The target was Immunity protein 53 from Actinomycetes, or possibly one domain of it.

Target sequence: MSAFRFVQDWYAAQCDGEWEHEFGMTIKTLDNPGWIFEIDIAHTSADGRRLTKALTEPGPARWIWSWCDGRKFGAACDPASLEDAFARFRAFIEKTL

Starting minibinder sequence: QEYPIRFKANMSEAEASVMGWLALRRFAAAYEEGDEEAFERYKEALREFRENFPETYIEVAREQGLEEYLPLVDQ

The two are predicted to dock like this:
């Protein structure tokens, strides 16, 4: 299963007629360029789970930044690494990060 | 492809934070490696960061433990 499919399925699983009216997800491009996304994890099974801010640079033009404050997960990346950033969210949810 | 890092005044704080993390880390690395061209390039970016996002500029340095490199921005 692709990391994109994981994110899509995870969001669909949170939708129960109540949660999606207060919480959700944004995905935007960066001016510098790249991607940034934020996903609410409040009132889900991951509520309160934290991730220390970290920047990883697996290559010269490749960077991924991620964090979670217990209520919202966030990640940002270079233009070519969006699927890898989604994989960070998957690993966070699956407790393999 | 490498892109110049900019800190335009209308940028969101979230974008300024992540780009600040990247710029400051690369500035510090350029200094330690003696890469003069990269050092000057990231110094200019960090001056713009400080000008437009002065509180975030300090927070980013604290979060990474890179405060010791901030005086070099004025060099």
């Amino acid at each position: 299963m692709s990391a994109f499919r994981f994110v899509q399925d995870w969001y669909a699983a949170q939708c129960d007629g109540e949660w999606e009216h207060e919480f959700g997800m944004t995905i935007k491009t960066l001016d510098n360029p790249g991607w940034i996304f934020e996903i609410d994890i409040a009132h889900t099974s991951a509520d309160g789970r934290r991730l220390t801010k970290a920047l990883t640079e697996p290559g010269p033009a490749r960077w991924i930044w991620s964090w979670c404050d217990g209520r919202k997960f966030g990640a940002a990346c270079d233009p070519a690494s969006l699927e890898d950033a989604f994989a960070r969210f998957r690993a966070f949810i699956e407790k393999t990060l | 492809q490498e892109y110049p890092i900019r800190f335009k005044a209308n940028m969101s704080e979230a974008e300024a934070s992540v780009m600040g993390w990247l710029a400051l880390r690369r500035f510090a690395a350029a200094y330690e490696e003696g890469d003069e061209e990269a050092f000057e390039r990231y110094k200019e970016a960090l001056r713009e960061f400080r000008e437009n996002f002065p509180e975030t500029y300090i927070e980013v340095a604290r979060e990474q433990g890179l405060e010791e490199y901030l005086p070099l921005v004025d060099q």

All structures and effects on binding described here were computed, and none was measured.

## Variant 1

Relative to the starting design, Glu2Leu/Arg25Asn was predicted to disfavor complex formation. In the binder's N-terminal loop, Leu2 gained a contact with target Ala61. In helix 1, Arg25 had packed against target Leu55 and hydrogen-bonded to its backbone, whereas the shorter Asn25 met target Trp65 instead. Binder Trp21 also left Leu55, so looser packing there may have contributed.

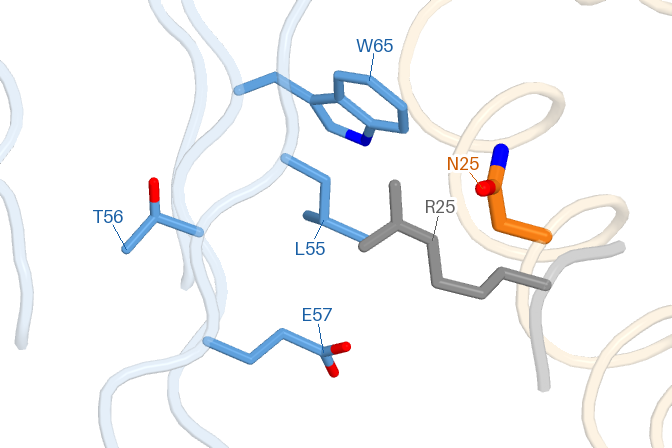
Arg25Asn beside target Leu55, Thr56, Glu57 and Trp65, with the old side chain gray, the new one orange and target residues blue. Only one of the repeated predictions is pictured each time, with dashes for its possible hydrogen bonds; the text follows the consensus of the predictions, so the two can differ.

## Variant 2

Judged against the starting design, Lys8Pro/Phe49Met conferred greatly diminished predicted binding. Proline removed the salt bridge from binder loop residue 8 to target Asp31, and binder Glu15 now lay near that like charge, a possible source of repulsion. Position 49, in helix 2, made no lasting target contact with either side chain.

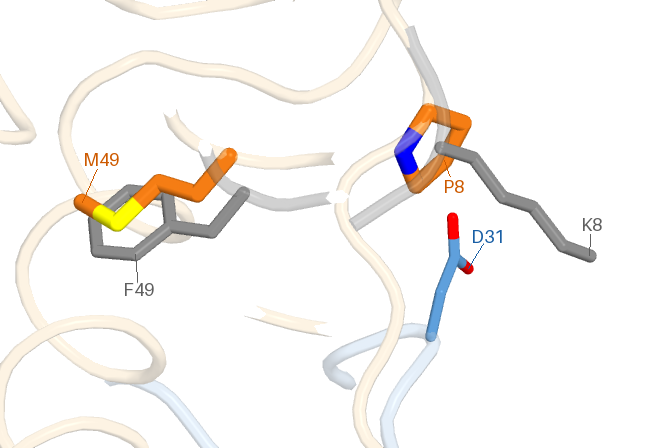
Lys8Pro and Phe49Met, shown with target Asp31.

## Variant 3

According to the model, Arg25Asn/Ala29Arg likely had little effect on binding. Asn25 lacked arginine's hydrogen bond but packed against target Leu55 and Trp65. A turn further along helix 1, Arg29 reached target Glu57, forming a salt bridge where alanine had made no stable contact. Gain and loss may have canceled, and the starting design was retained.

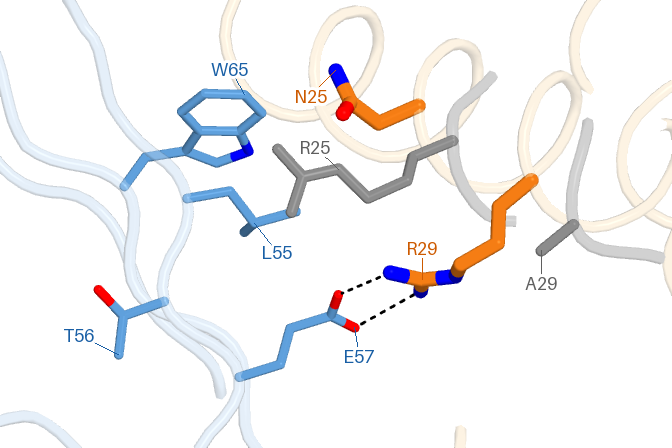
Arg25Asn and Ala29Arg with target Leu55, Thr56, Glu57 and Trp65.

## Variant 4

Relative to the starting design, Lys8Gly/Val18Ala seemed to disfavor the modelled complex. Val18, in binder helix 1, had nestled against target Trp63, Trp65 and Ala76, but the smaller alanine reached only Trp65. Glycine, like proline, gave up the salt bridge to target Asp31, which may explain the decline common to both variants.

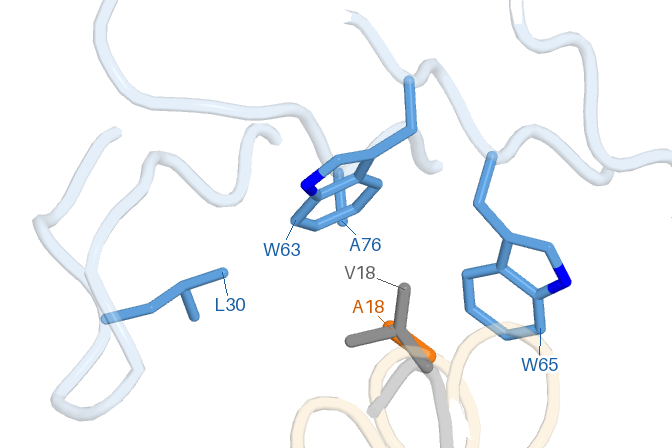
Val18Ala with target Leu30, Trp63, Trp65 and Ala76.

## Variant 5

Judged against the starting design, Ala14Gly/Val18Ser was predicted to confer much weaker binding. Binder position 14 only grazed the target before and after. Ser18 traded nonpolar packing for a backbone hydrogen bond to target Asn32, and the binder shifted, losing its loop contacts with target Asp31, Asn32 and Pro33. A polar group may suit the tryptophan patch poorly, and glycine may have loosened helix 1.

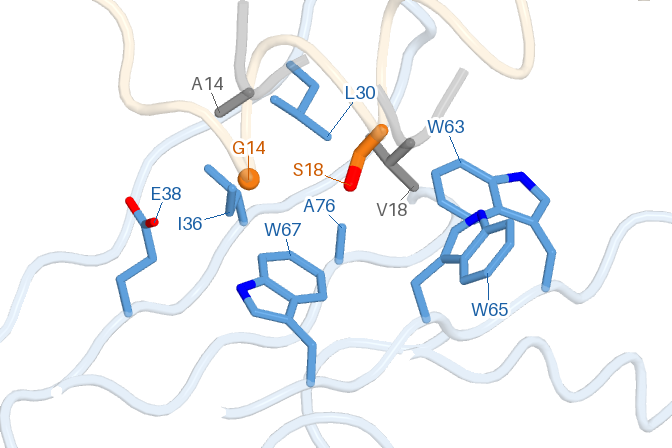
Val18Ser and Ala14Gly with target Leu30, Ile36, Glu38, Trp63, Trp65, Trp67 and Ala76.

## Variant 6

According to the model, Val18Ala/Met19Val likely diminished binding sharply. Ala18 lay against target Trp65 and Trp67. Met19, in helix 1, had spanned target Asn32 and Trp63, but valine reached only Asn32. Neither position now covered Trp63, and binder Glu15 lost hydrogen bonds to Asn32, both plausible costs.

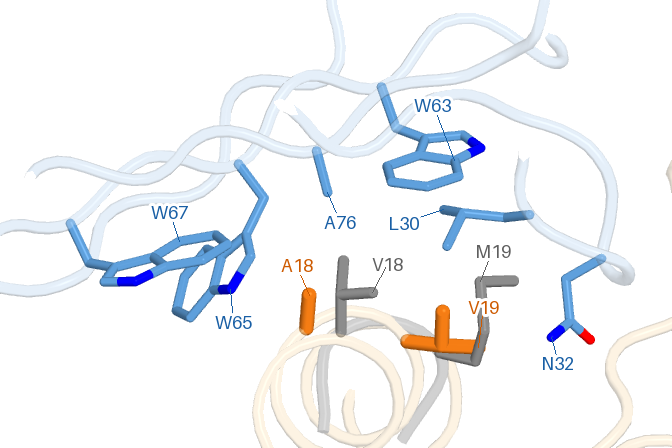
Val18Ala and Met19Val with target Leu30, Asn32, Trp63, Trp65, Trp67 and Ala76.

## Variant 7

Relative to the starting design, Ile5Val/Arg25Leu/Glu63Tyr was predicted to disfavor complex formation. Binder loop position 5 remained marginal to the interface. Leu25 packed against target Leu55 and Trp65 without arginine's hydrogen bond, while Tyr63, in binder helix 3, still touched target Lys53 but could not form a salt bridge. Nonpolar contact apparently did not replace these polar interactions.

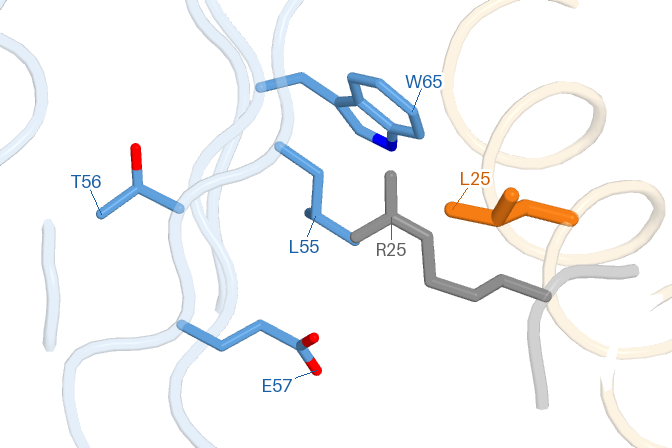
Arg25Leu with target Leu55, Thr56, Glu57 and Trp65.

## Variant 8

Judged against the starting design, Pro4Lys/Met19Gln conferred far poorer predicted binding. Binder loop position 4 only brushed the target in either form. Gln19 left target Trp63 for Leu30 and Asn32, and the binder moved, breaking the salt bridge from its Lys8 to target Asp31. A polar amide may be a poor substitute for methionine against an aromatic ring.

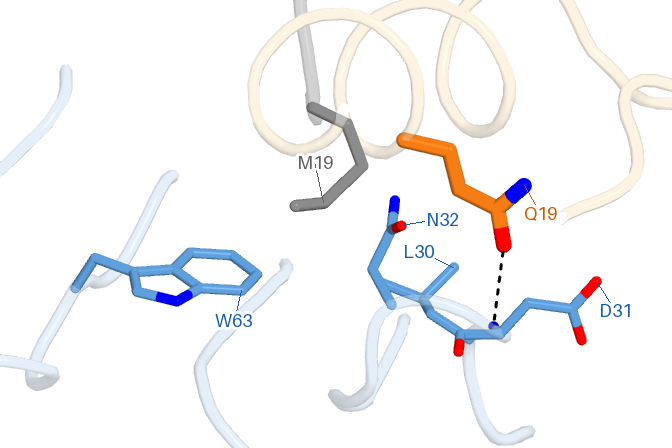
Met19Gln with target Leu30, Asp31, Asn32 and Trp63.

## Variant 9

According to the model, Glu2Leu/Ser17Glu likely enhanced binding. Leu2 again met target Ala61. In helix 1, Ser17 had only skimmed target Trp65, whereas the longer, acidic Glu17 packed against it and formed a salt bridge with target Lys53. The swaps' separate contributions were unresolved, and both were carried into the new best design so far.

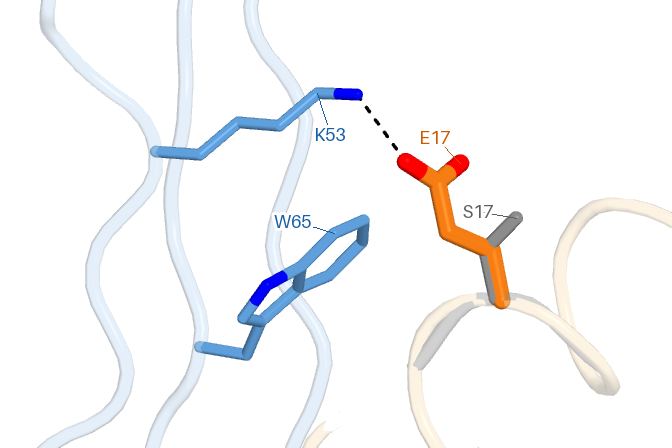
Ser17Glu with target Lys53 and Trp65.

## Variant 10

Relative to the best design so far, Leu2Lys/Glu17Val seemed to disfavor the predicted complex. Binder Lys2 lost the contact with target Ala61, and the short, uncharged Val17 engaged neither target Lys53 nor Trp65. This was consistent with the newly gained contacts being useful, without showing which mattered more.

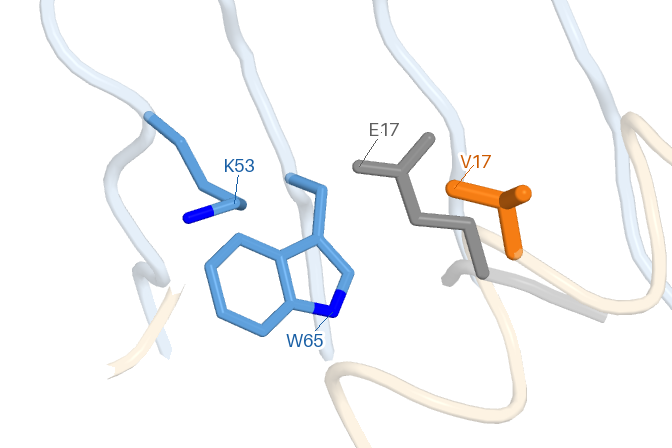
Glu17Val with target Lys53 and Trp65.

## Variant 11

Judged against the best design so far, Ala29Arg/Glu44Ala conferred improved predicted binding. Arg29 again paired with target Glu57, this time with binder Arg25 still in place. Position 44, in helix 2, stayed clear of the target. The salt bridge was the more direct explanation, although an indirect effect of Ala44 could not be excluded. Both swaps were kept.

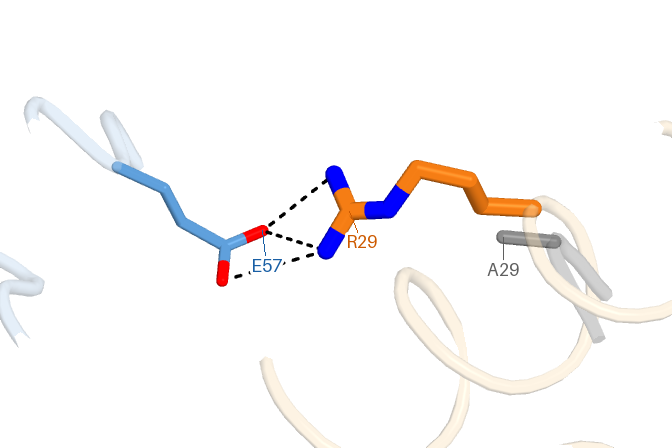
Ala29Arg with target Glu57.

## Variant 12

According to the model, Arg25Asn/Thr56Ile likely diminished binding. Asn25 again gave up the hydrogen bond to target Leu55 while packing against Leu55 and Trp65. Binder position 56, in helix 3, stayed off the interface. Binder Glu17 also lost hold of target Lys53 and Trp65, so the cost may have extended beyond the swapped sites.

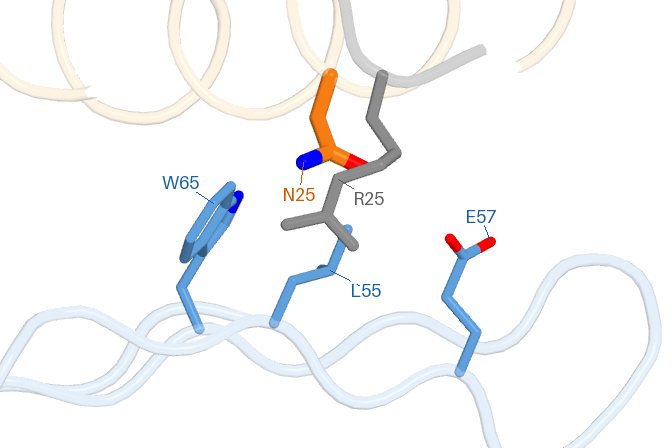
Arg25Asn with target Leu55, Glu57 and Trp65.

## Variant 13

Relative to the best design so far, Gln1Thr/Met11Leu was predicted to disfavor complex formation strongly. The binder's first residue stayed only loosely near target Ala61. In the loop before helix 1, Leu11 packed against target Asp31, which methionine had only grazed. Binder Glu15 came close to that acid and Glu17 lost its salt bridge, but the contacts did not clearly explain so large a drop.

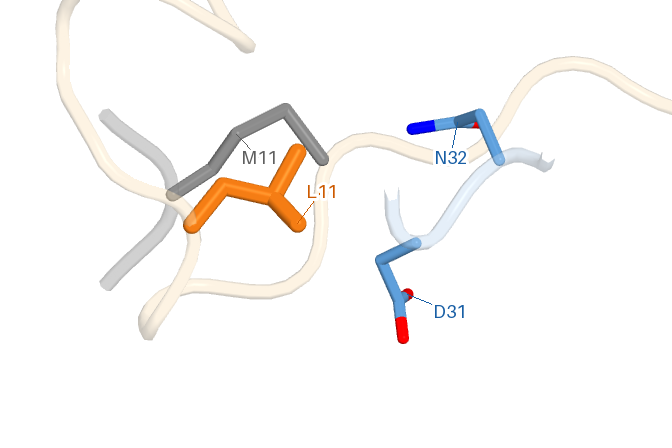
Met11Leu with target Asp31 and Asn32.

## Variant 14

Judged against the best design so far, Glu15Arg/Arg29Phe conferred greatly diminished predicted binding, and the binder could not be placed reliably. Glu15, in helix 1, had packed against target Leu30 and Asp31 and hydrogen-bonded to the Asp31 backbone and to Asn32. Arginine, larger and oppositely charged, probably could not reproduce that fit, and Phe29 had no charge to offer target Glu57.

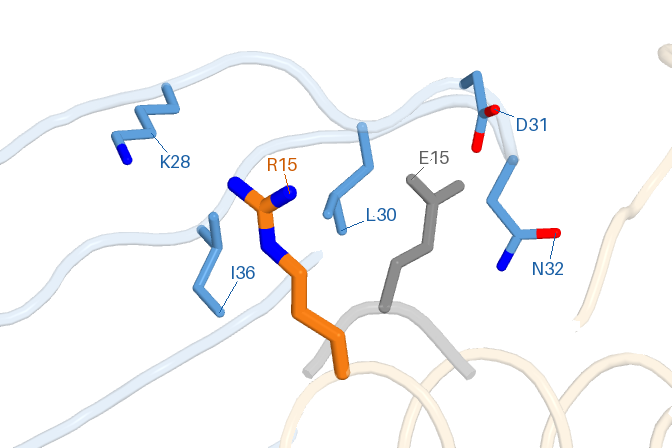
Glu15Arg with target Lys28, Leu30, Asp31, Asn32 and Ile36.

## Variant 15

According to the model, Met11Ile/Val18Ala/Arg25Asn likely enhanced binding. Ile11 packed against target Asp31, as binder Lys8 now did too. Ala18 retained only target Trp65, and Asn25 touched target Leu55 without the hydrogen bond. The contacts left the gain largely unexplained: Leu11 had also met Asp31, and both other swaps had appeared in poorer variants. The combination may have mattered, and all three were carried forward.

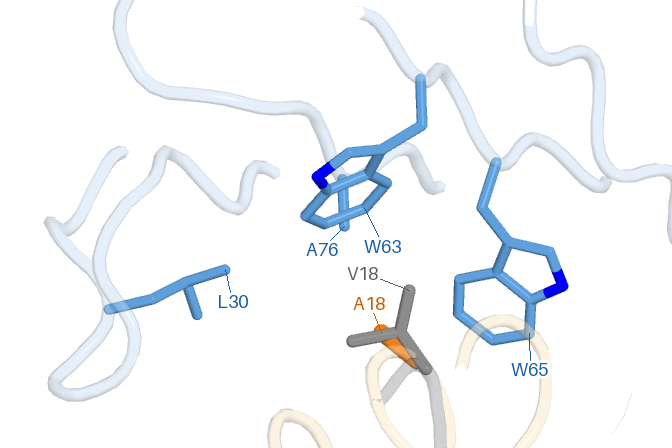
Val18Ala with target Leu30, Trp63, Trp65 and Ala76.

## Variant 16

Relative to the best design so far, Met19Gly/Glu68Gln was predicted to disfavor complex formation severely, leaving no dependable binding mode. Glycine removed the side chain that had spanned target Asn32 and Trp63, whereas Glu68, in binder helix 4, had not engaged the target. Together with the valine and glutamine variants, this suggested a need for a long, nonpolar residue at 19.

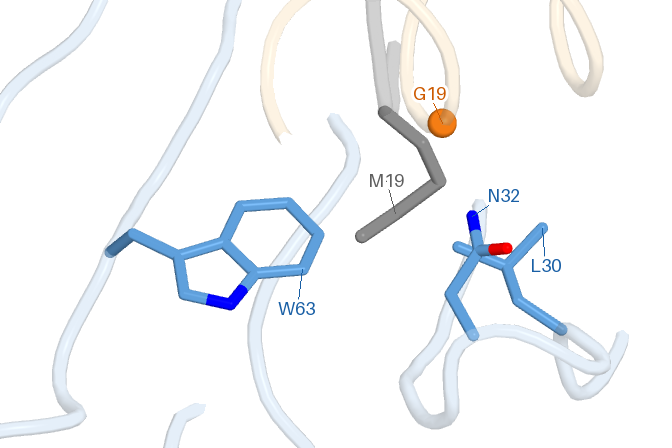
Met19Gly with target Leu30, Asn32 and Trp63.

## Variant 17

Judged against the best design so far, Leu2Met/Glu15Phe/Leu22Ala conferred much weaker predicted binding, with the binder's position uncertain. Leu2 had been only peripheral in that design. Phenylalanine could not supply the side-chain hydrogen bonding of Glu15, and alanine shortened Leu22, which had packed from helix 1 against target Leu55, Glu57 and Trp63. Either loss could have been responsible.

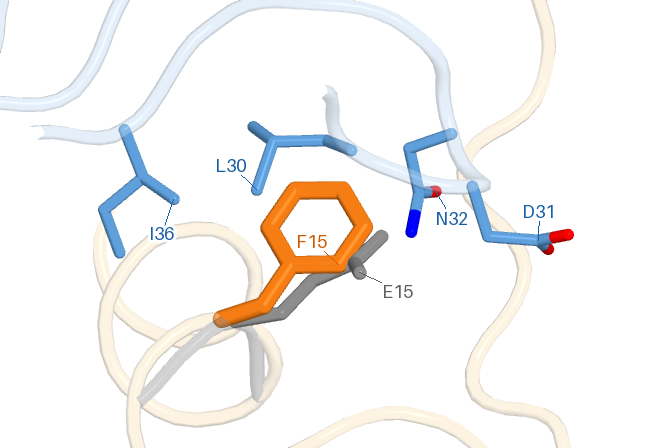
Glu15Phe with target Leu30, Asp31, Asn32 and Ile36, the variant being overlaid on the earlier design's pose.

## Variant 18

According to the model, Ile11Ser/Glu15Asn/Leu22Ile likely diminished binding greatly, and again no trustworthy arrangement emerged. Serine removed the bulk that had met target Asp31. Asn15, though polar, may have been too short and lacked the charge to replace glutamate at target Asp31 and Asn32, while the β-branched Ile22 may have fitted target Leu55 and Trp63 differently.

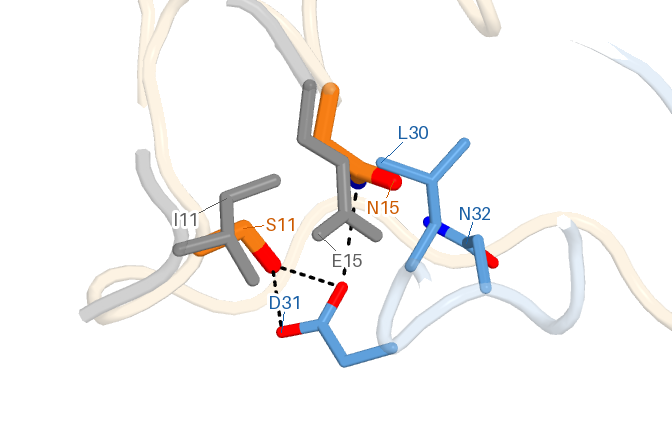
Glu15Asn and Ile11Ser with target Leu30, Asp31 and Asn32.

## Final design and target preferences

Variant 15 was the best overall, with a confidently modelled interface and far better predicted binding than the start. It carried Glu2Leu/Met11Ile/Ser17Glu/Val18Ala/Arg25Asn/Ala29Arg/Glu44Ala.

Final sequence: QLYPIRFKANISEAEAEAMGWLALNRFARAYEEGDEEAFERYKAALREFRENFPETYIEVAREQGLEEYLPLVDQ

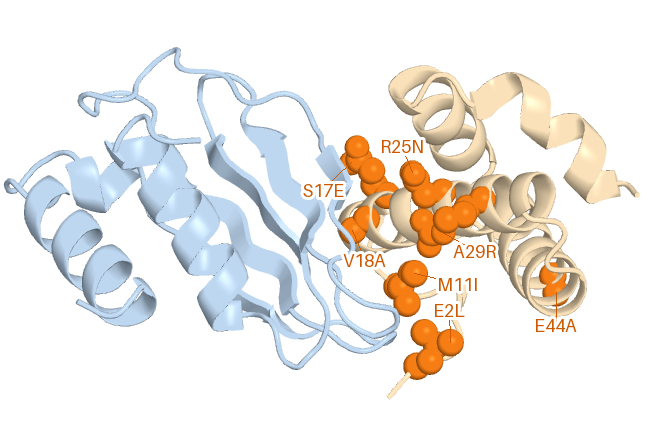
The final complex, with the target pale blue, the binder pale orange and side chains differing from the start as orange spheres.

The predictions favored an interface carried by binder helix 1 and the preceding loop, although swaps were always tested in groups. At the target's Leu30–Asn32 loop, they favored a hydrogen-bonding glutamate at binder position 15, lysine at 8 to pair with Asp31, and isoleucine at 11. Across target Leu55, Trp63 and Trp65, they favored nonpolar cover from binder Met19, Leu22 and the untested Trp21, with a small nonpolar residue at 18. Around this patch, they favored complementary charges: binder Glu17 and Glu63 for target Lys53, and binder Arg26 (also untested) and Arg29 for target Glu57. Whether position 25 was better as arginine or asparagine appeared to depend on the accompanying swaps.

The changes to avoid, by these predictions, were replacing binder Glu15, shortening Met19 or making it polar, reshaping Leu22, placing serine at 18, and removing the charged partners of target Asp31, Lys53 and Glu57.